Interviewer: The target is a HIT domain-containing protein from Pseudomonadota: MHKPFELDRQLLADTLPVGDLPMCRVLLMNDSRYPWLVLVPRRSGLVELDALDRHDRIAVMDDVHCATGALRRACSIDKINLGALGNVVRQLHLHVIGRTHADRAWPAPVWGNGSAIAYPQDAASTRVSTLAGYLAVTRDFRVTEGD

The starting binder is a nanobody, numbered sequentially: QVQLVESGGGPVEAGGSLRLSCAASGRDIDGYFMAWFRQAPGKEREFLSVLNWLSGSASIADSVKGRFTMSRDPAKITVYLQMNGLKPEDTAVYYCAAGRFKGKRPVDRPESYDDWGQGTQVTVSS

Predicted complex (target, then binder):
Amino acid sequence: MHKPFELDRQLLADTLPVGDLPMCRVLLMNDSRYPWLVLVPRRSGLVELDALDRHDRIAVMDDVHCATGALRRACSIDKINLGALGNVVRQLHLHVIGRTHADRAWPAPVWGNGSAIAYPQDAASTRVSTLAGYLAVTRDFRVTEGD
Amino acid sequence: QVQLVESGGGPVEAGGSLRLSCAASGRDIDGYFMAWFRQAPGKEREFLSVLNWLSGSASIADSVKGRFTMSRDPAKITVYLQMNGLKPEDTAVYYCAAGRFKGKRPVDRPESYDDWGQGTQVTVSS
């Protein structure tokens, strides 16, 4: 139970690092169709939210609150979608997705709706930097090393 | 379509090191994940490592963790597999692969990769 936290290989491959909030690693889903953060609680072996104690569950939701705020400040958003699926990647991760009435999947969930469109390099760097900046204003936030 | 050319294979003594290279060309690979696989005679292709081209982040299969590392050079549009502590069981043809990010593609499966190099032989003698 004391193994170091390690990000799932599939999540690492599918996302761009943003930084760390007090409880969660913050990632940007590499799908430019939606402003889409993925929050991964930094606990080794964690698969389900109910495996956390109350204190840690609150910390996760505080991080979700911060992520929501960063998305609203960075993007025009009609609705936030929040979900934790995990049928493919078992490591617990929470999706925080900015939605608009004009986005490709509206009103359906983003899953199963077309193929992801990767960010171009400059757009990726800009969005990561912008989101990191907004996260840093609101909580103890650490930019992911190598930025 | 991404063109991939591996190099750096060859004979090496047990305990030795090799660095494989895979140069990519033909199109912009910003939206790609790059991987190394190997195939020993009579065996299926084995996943070794994957790198997210855009972020530069890499993950290594458990079977070779601690001995192999994957990296890239963005200026040369090249990925590398550094192999240390080589053993005779590492003898195989090593393949570079590129998969276009489309979401929900299992990165450790050969079927997730659109483009493959011709392979480079690594032979580890005892």

Designer: All structures and binding effects here are computed, not measured.

Interviewer: The binder's G31 in CDR1 grazes target A118, while S59 in CDR2 lies against target R9 and hydrogen-bonds to it. Does G31L+S59T reduce affinity?

Designer: Yes, predicted affinity falls sharply, and no reliable pose emerges. Threonine's extra methyl may crowd R9, but either edit could be responsible.

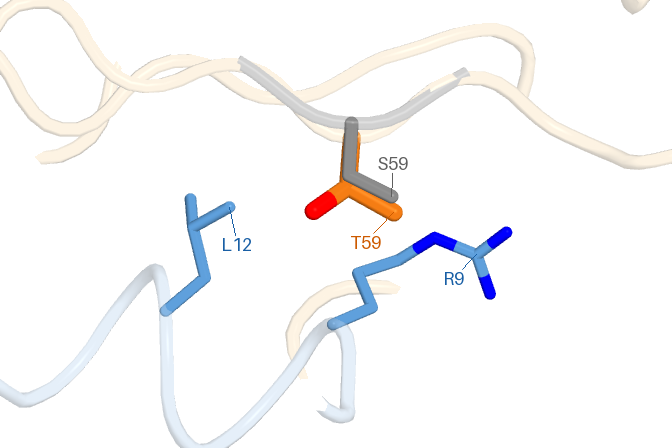
S59T overlaid on the earlier pose, with the old side chain gray, the new one orange, and target R9 and L12 blue. Dashes in these pictures mark polar contacts in a single prediction; only those that persist from model to model count as bonds in the text.

Interviewer: S57 in CDR2 rests on target L12, and P106 in CDR3 skims target Q10. Can S57T+P106R be regarded as beneficial?

Designer: No, it is predicted to be highly detrimental. The binder's placement becomes uncertain, possibly because arginine brings positive charge near target R9.

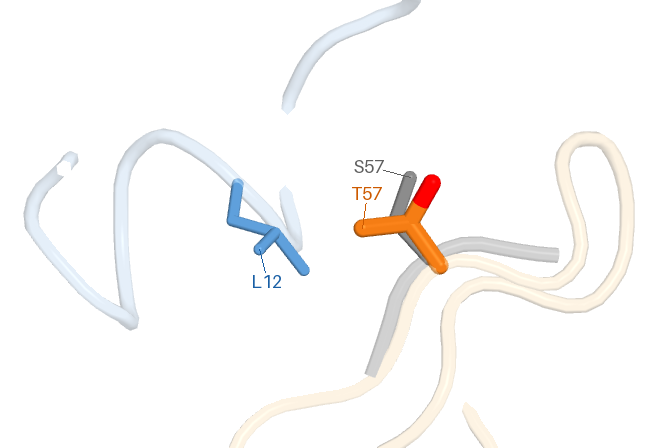
S57T overlaid on the earlier pose beside target L12.

Interviewer: S59 bonds to target R9, and F101 in CDR3 covers target D14, N30, A116 and A118. Assume S59A+F101M were introduced. Is binding predicted to drop?

Designer: Yes, it is predicted to drop, with no dependable pose. Alanine lacks the bonding hydroxyl and methionine the flat ring, so both losses may matter.

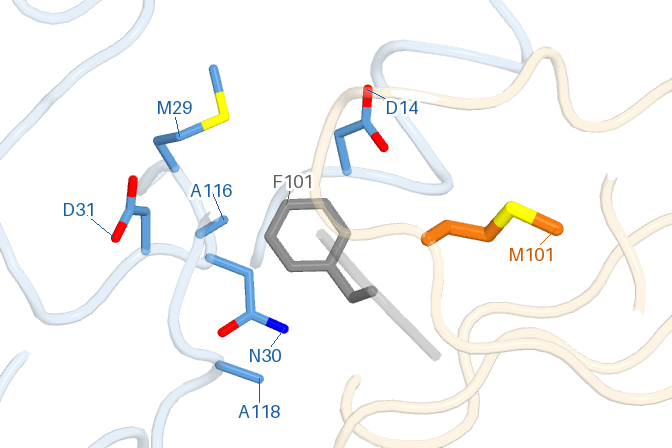
F101M among target D14, N30, A116 and A118.

Interviewer: In CDR2, N52 hydrogen-bonds to the backbone of target L12, A13 and T15, while L54 nestles against target L16, Q121 and A124. What happens with N52Y+L54V?

Designer: Predicted binding decreases greatly, and the new contacts are unresolved. Tyrosine probably cannot reproduce the amide's bonds, and valine may be too short.

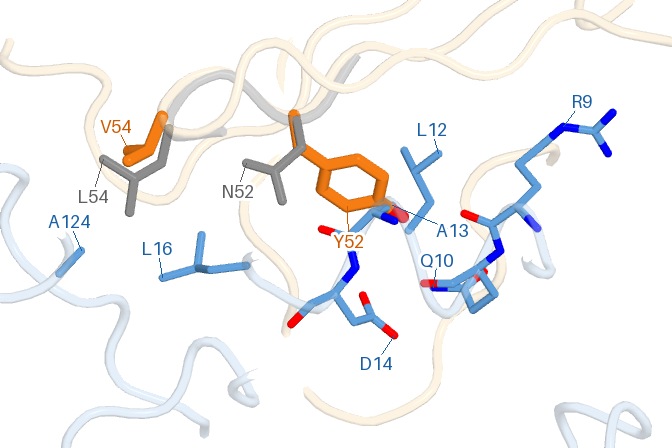
N52Y+L54V overlaid on the earlier pose near target L12, A13, L16 and A124.

Interviewer: Does S57L alone, replacing the serine against target L12, reduce affinity?

Designer: Yes, computed affinity is much lower. No trustworthy pose remains to explain why leucine fares poorly beside a nonpolar neighbor.

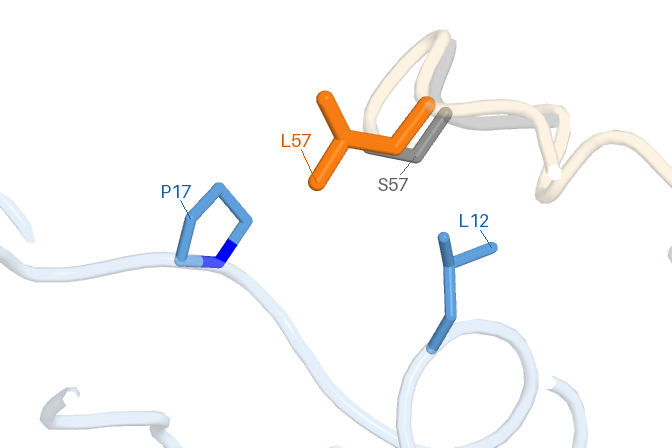
S57L beside target L12 and P17.

Interviewer: L54 meets target L16, Q121 and A124, and the backbone of R105 in CDR3 bonds to target Q10. Is L54I+R105K beneficial?

Designer: No, it is modelled as very harmful, without a clear pose. Both edits look conservative, but isoleucine branches nearer the backbone and may fit differently.

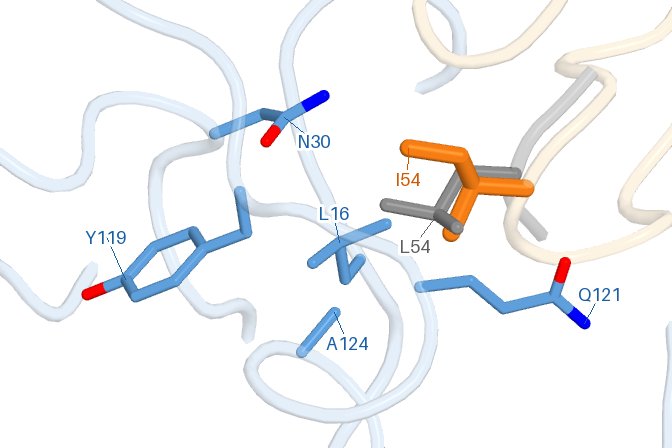
L54I near target L16, Q121 and A124.

Interviewer: N52 bonds to the target's backbone, and S55 in CDR2 touches target P17. Given N52L+S55R, is binding predicted to drop?

Designer: Yes, a steep drop is predicted, and the docking is unsettled. Leucine approximates asparagine's size but has no side-chain hydrogen bonding, a plausible cause alongside arginine's bulk.

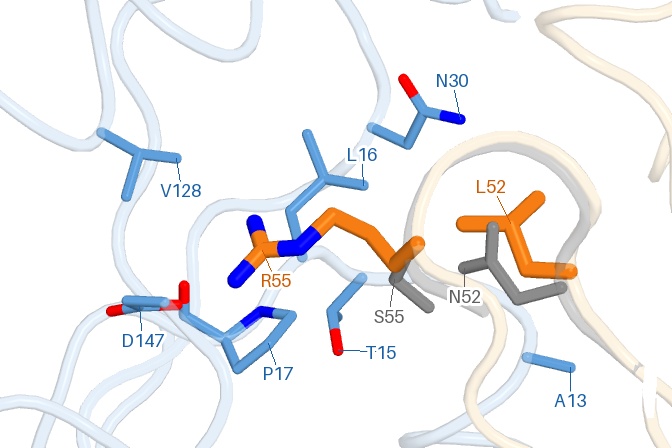
N52L+S55R overlaid on the earlier pose near target A13, T15 and P17.

Interviewer: S57 still touches target L12, and P106 only brushes target Q10. What happens with S57L+P106I?

Designer: Predicted binding increases greatly, and this becomes the working design. L57 spans target L12 and P17, while I106 lightly meets target Q10 and V88. Since S57L alone fares badly, P106I makes the difference in this pairing. Its faint contacts hardly explain that; perhaps removing proline lets CDR3 settle differently.

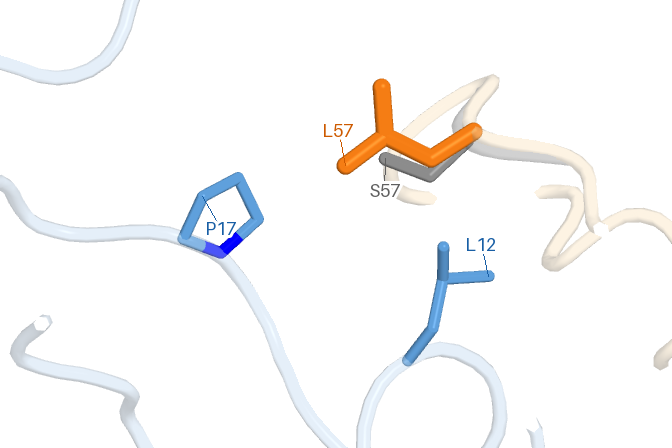
S57L with target L12 and P17.

Interviewer: F101 lies over target D14, N30, A116 and A118. Does F101G reduce affinity?

Designer: Yes, predicted affinity is reduced. G101 makes no lasting contact, and the backbone bond between binder K102 and target A116 disappears. The ring probably both fills space and steadies the loop.

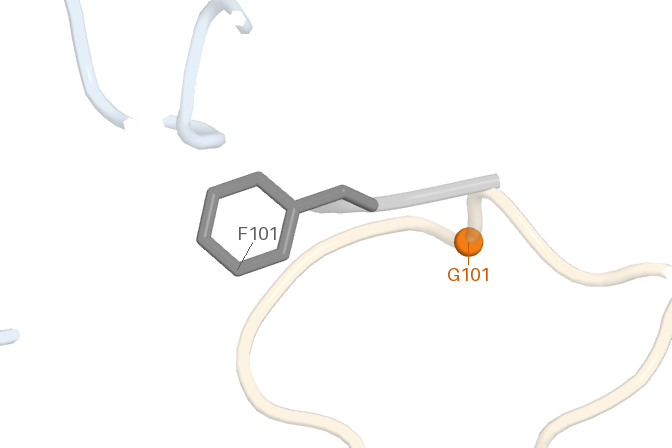
F101G, with the old binder overlaid on the new pose and no target residue near enough to draw.

Interviewer: L57 sits on target L12 and P17, and D108 in CDR3 grazes target R9. Can L57M+D108A be considered beneficial?

Designer: No, it is expected to be strongly detrimental, leaving no reliable pose. Losing a negative charge near R9 may hurt, as may methionine's flexibility.

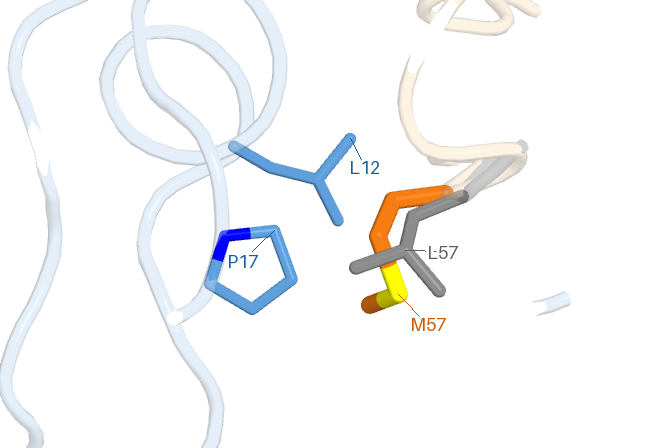
L57M overlaid on the earlier pose by target L12 and P17.

Interviewer: Assume L57G removes that side chain from target L12 and P17. Is binding predicted to drop?

Designer: No, it is predicted to rise, so G57 joins I106 in the working design. Glycine only skims L12, so contacts don't explain the gain. Backbone freedom might.

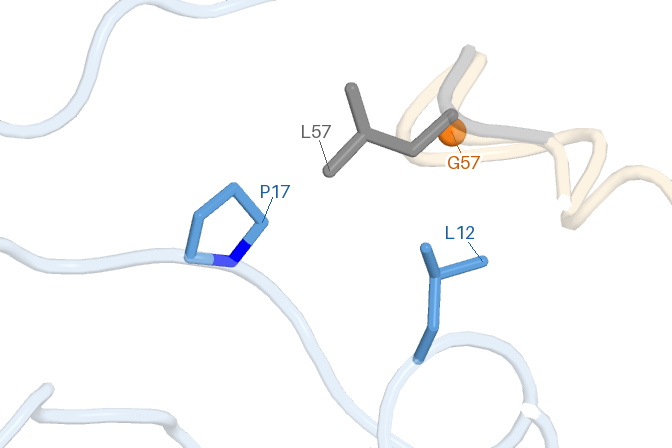
L57G beside target L12 and P17.

Interviewer: F101 occupies the patch around target D14 and N30, and R105's backbone bonds to target Q10. What does F101Y+R105L do?

Designer: Modelled binding decreases sharply, with no settled pose. The added hydroxyl may not fit, or the loop may depend on arginine's side chain.

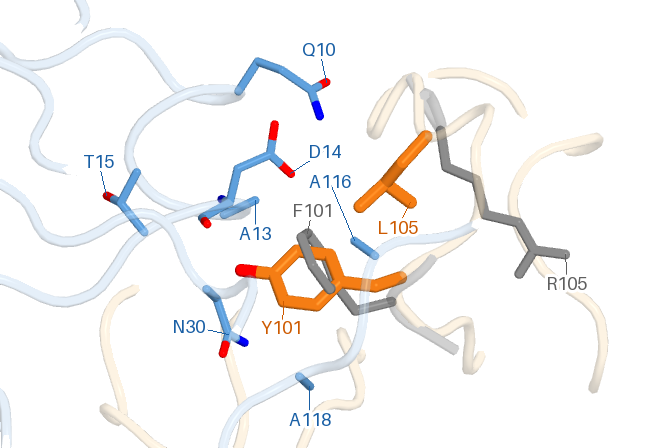
F101Y+R105L overlaid on the earlier pose near target Q10, D14, N30 and A116.

Interviewer: S59 bonds to target R9, and G103 in CDR3 brushes target A116. Does S59Y+G103W reduce affinity?

Designer: Yes, the predicted loss is large, and the binder cannot be placed reliably. Both edits swap tiny residues for bulky rings, which suggests crowding.

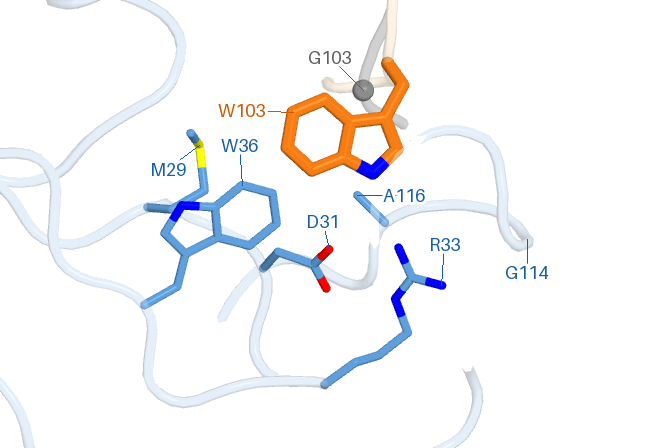
G103W near target D31, W36 and A116.

Interviewer: V107 in CDR3 presses against target R9, Q10 and A13, its backbone bonding to Q10. Is V107N beneficial?

Designer: No, it is computed to be very detrimental, with no convincing pose. This spot probably needs a nonpolar group against A13 and the carbon stems of R9 and Q10.

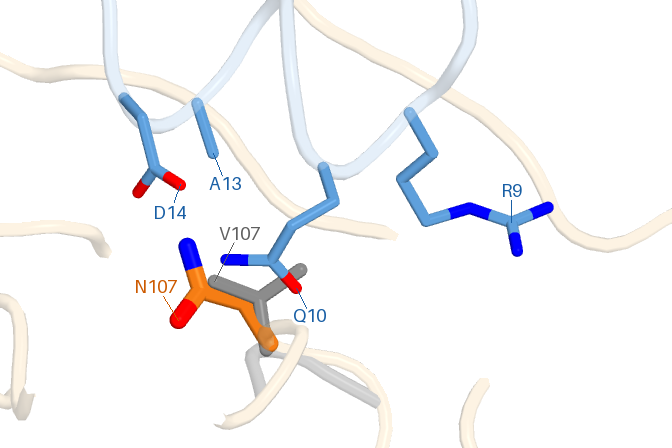
V107N overlaid on the earlier pose among target R9, Q10 and A13.

Interviewer: F33 in CDR1 has no persistent target contact, and G57 skims target L12. With F33N+G57L, is binding predicted to drop?

Designer: No, it is predicted to rise, and both edits enter the working design. N33 rests on target A13 and L57 regains target L12 and P17, though F101 loses target A118. This variant differs from the earlier L57 working design only by F33N, so asparagine appears to drive the gain, perhaps by fitting more closely.

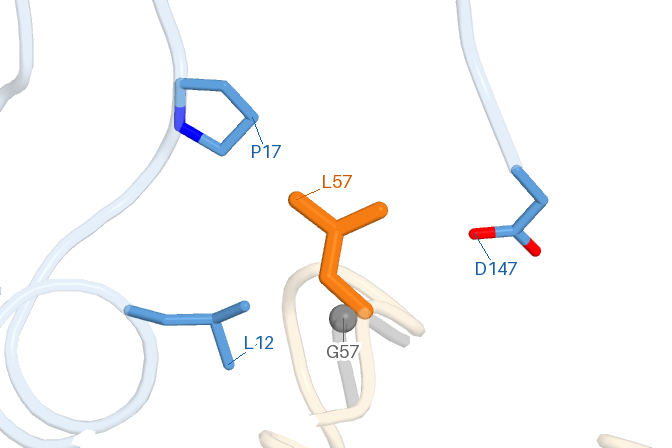
G57L near target L12, P17 and D147.

Interviewer: L57 covers target L12 and P17, while I106 grazes target Q10 and V88. What happens with L57I+I106L?

Designer: Predicted binding decreases greatly, and the pose becomes doubtful. Size and hydrophobicity hardly change, so branching probably matters at one or both positions.

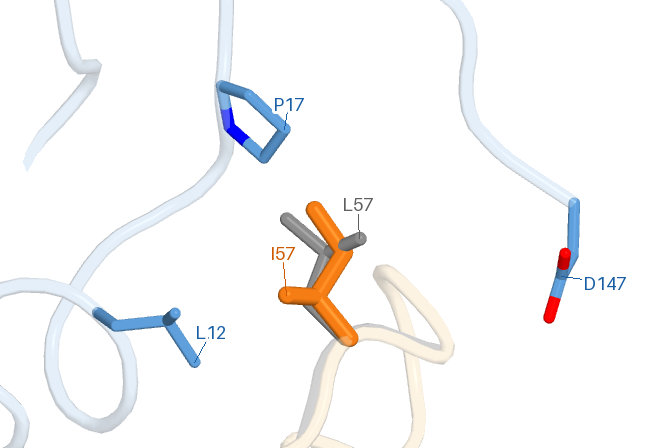
L57I near target L12, P17 and D147.

Interviewer: N52 bonds to the backbone of target L12, A13 and T15. Does N52Y by itself reduce affinity?

Designer: Yes, predicted affinity plunges, and no credible pose remains. This isolates position 52, where a large ring probably cannot replace a compact amide that both donates and accepts hydrogen bonds.

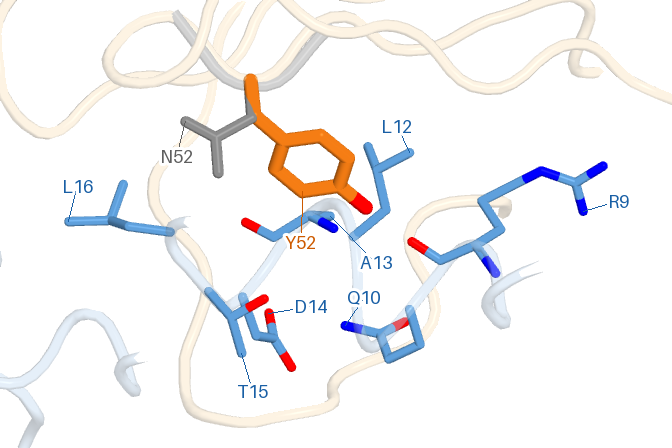
N52Y overlaid on the earlier pose near target L12, A13 and T15.

Interviewer: In CDR1, D30 bonds to the backbone of target Q121, and N33 touches target A13. Can D30Q+N33M be regarded as beneficial?

Designer: No, it is predicted to be strongly detrimental. Q30 keeps the backbone bond and adds packing and side-chain bonding with Q121, while M33 loses A13. That loss may outweigh the additions, though the edits aren't separated.

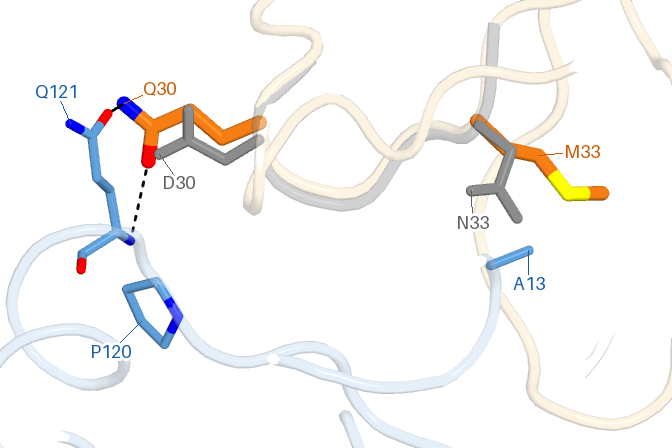
D30Q+N33M with target A13, P120 and Q121.

Interviewer: Which design is best overall?

Designer: The one carrying F33N+S57L+P106I, predicted to bind far better than the start, with a confidently modelled interface: QVQLVESGGGPVEAGGSLRLSCAASGRDIDGYNMAWFRQAPGKEREFLSVLNWLSGLASIADSVKGRFTMSRDPAKITVYLQMNGLKPEDTAVYYCAAGRFKGKRIVDRPESYDDWGQGTQVTVSS

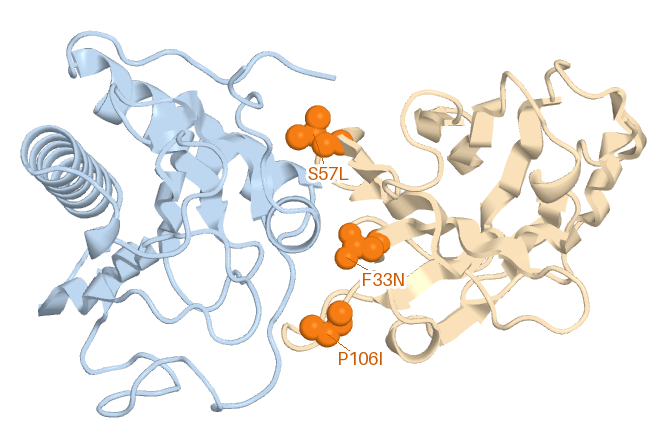
The final complex, with the target pale blue, the binder pale orange and side chains changed from the start as orange spheres.

Interviewer: What does this target want from a binder?

Designer: The predictions favor a compact amide at binder position 52 for the target's backbone, nonpolar valine at 107 and phenylalanine at 101. They retain L54 against target L16, and small, polar S59 at target R9, although those positions change only in pairs. Binder F47, V50 and I60 also surround R9, K65 forms a salt bridge with target E6, D30 bonds to target Q121, and the CDR3 backbone holds target Q10 and A116.

They also favor asparagine at 33 and isoleucine at 106 alongside L57. Position 57 depends on context, with both glycine and leucine appearing in improved variants. They disfavor tyrosine at 52, asparagine at 107 and stripping the ring from 101, and suggest caution with bulky replacements for small residues and even swaps between leucine and isoleucine.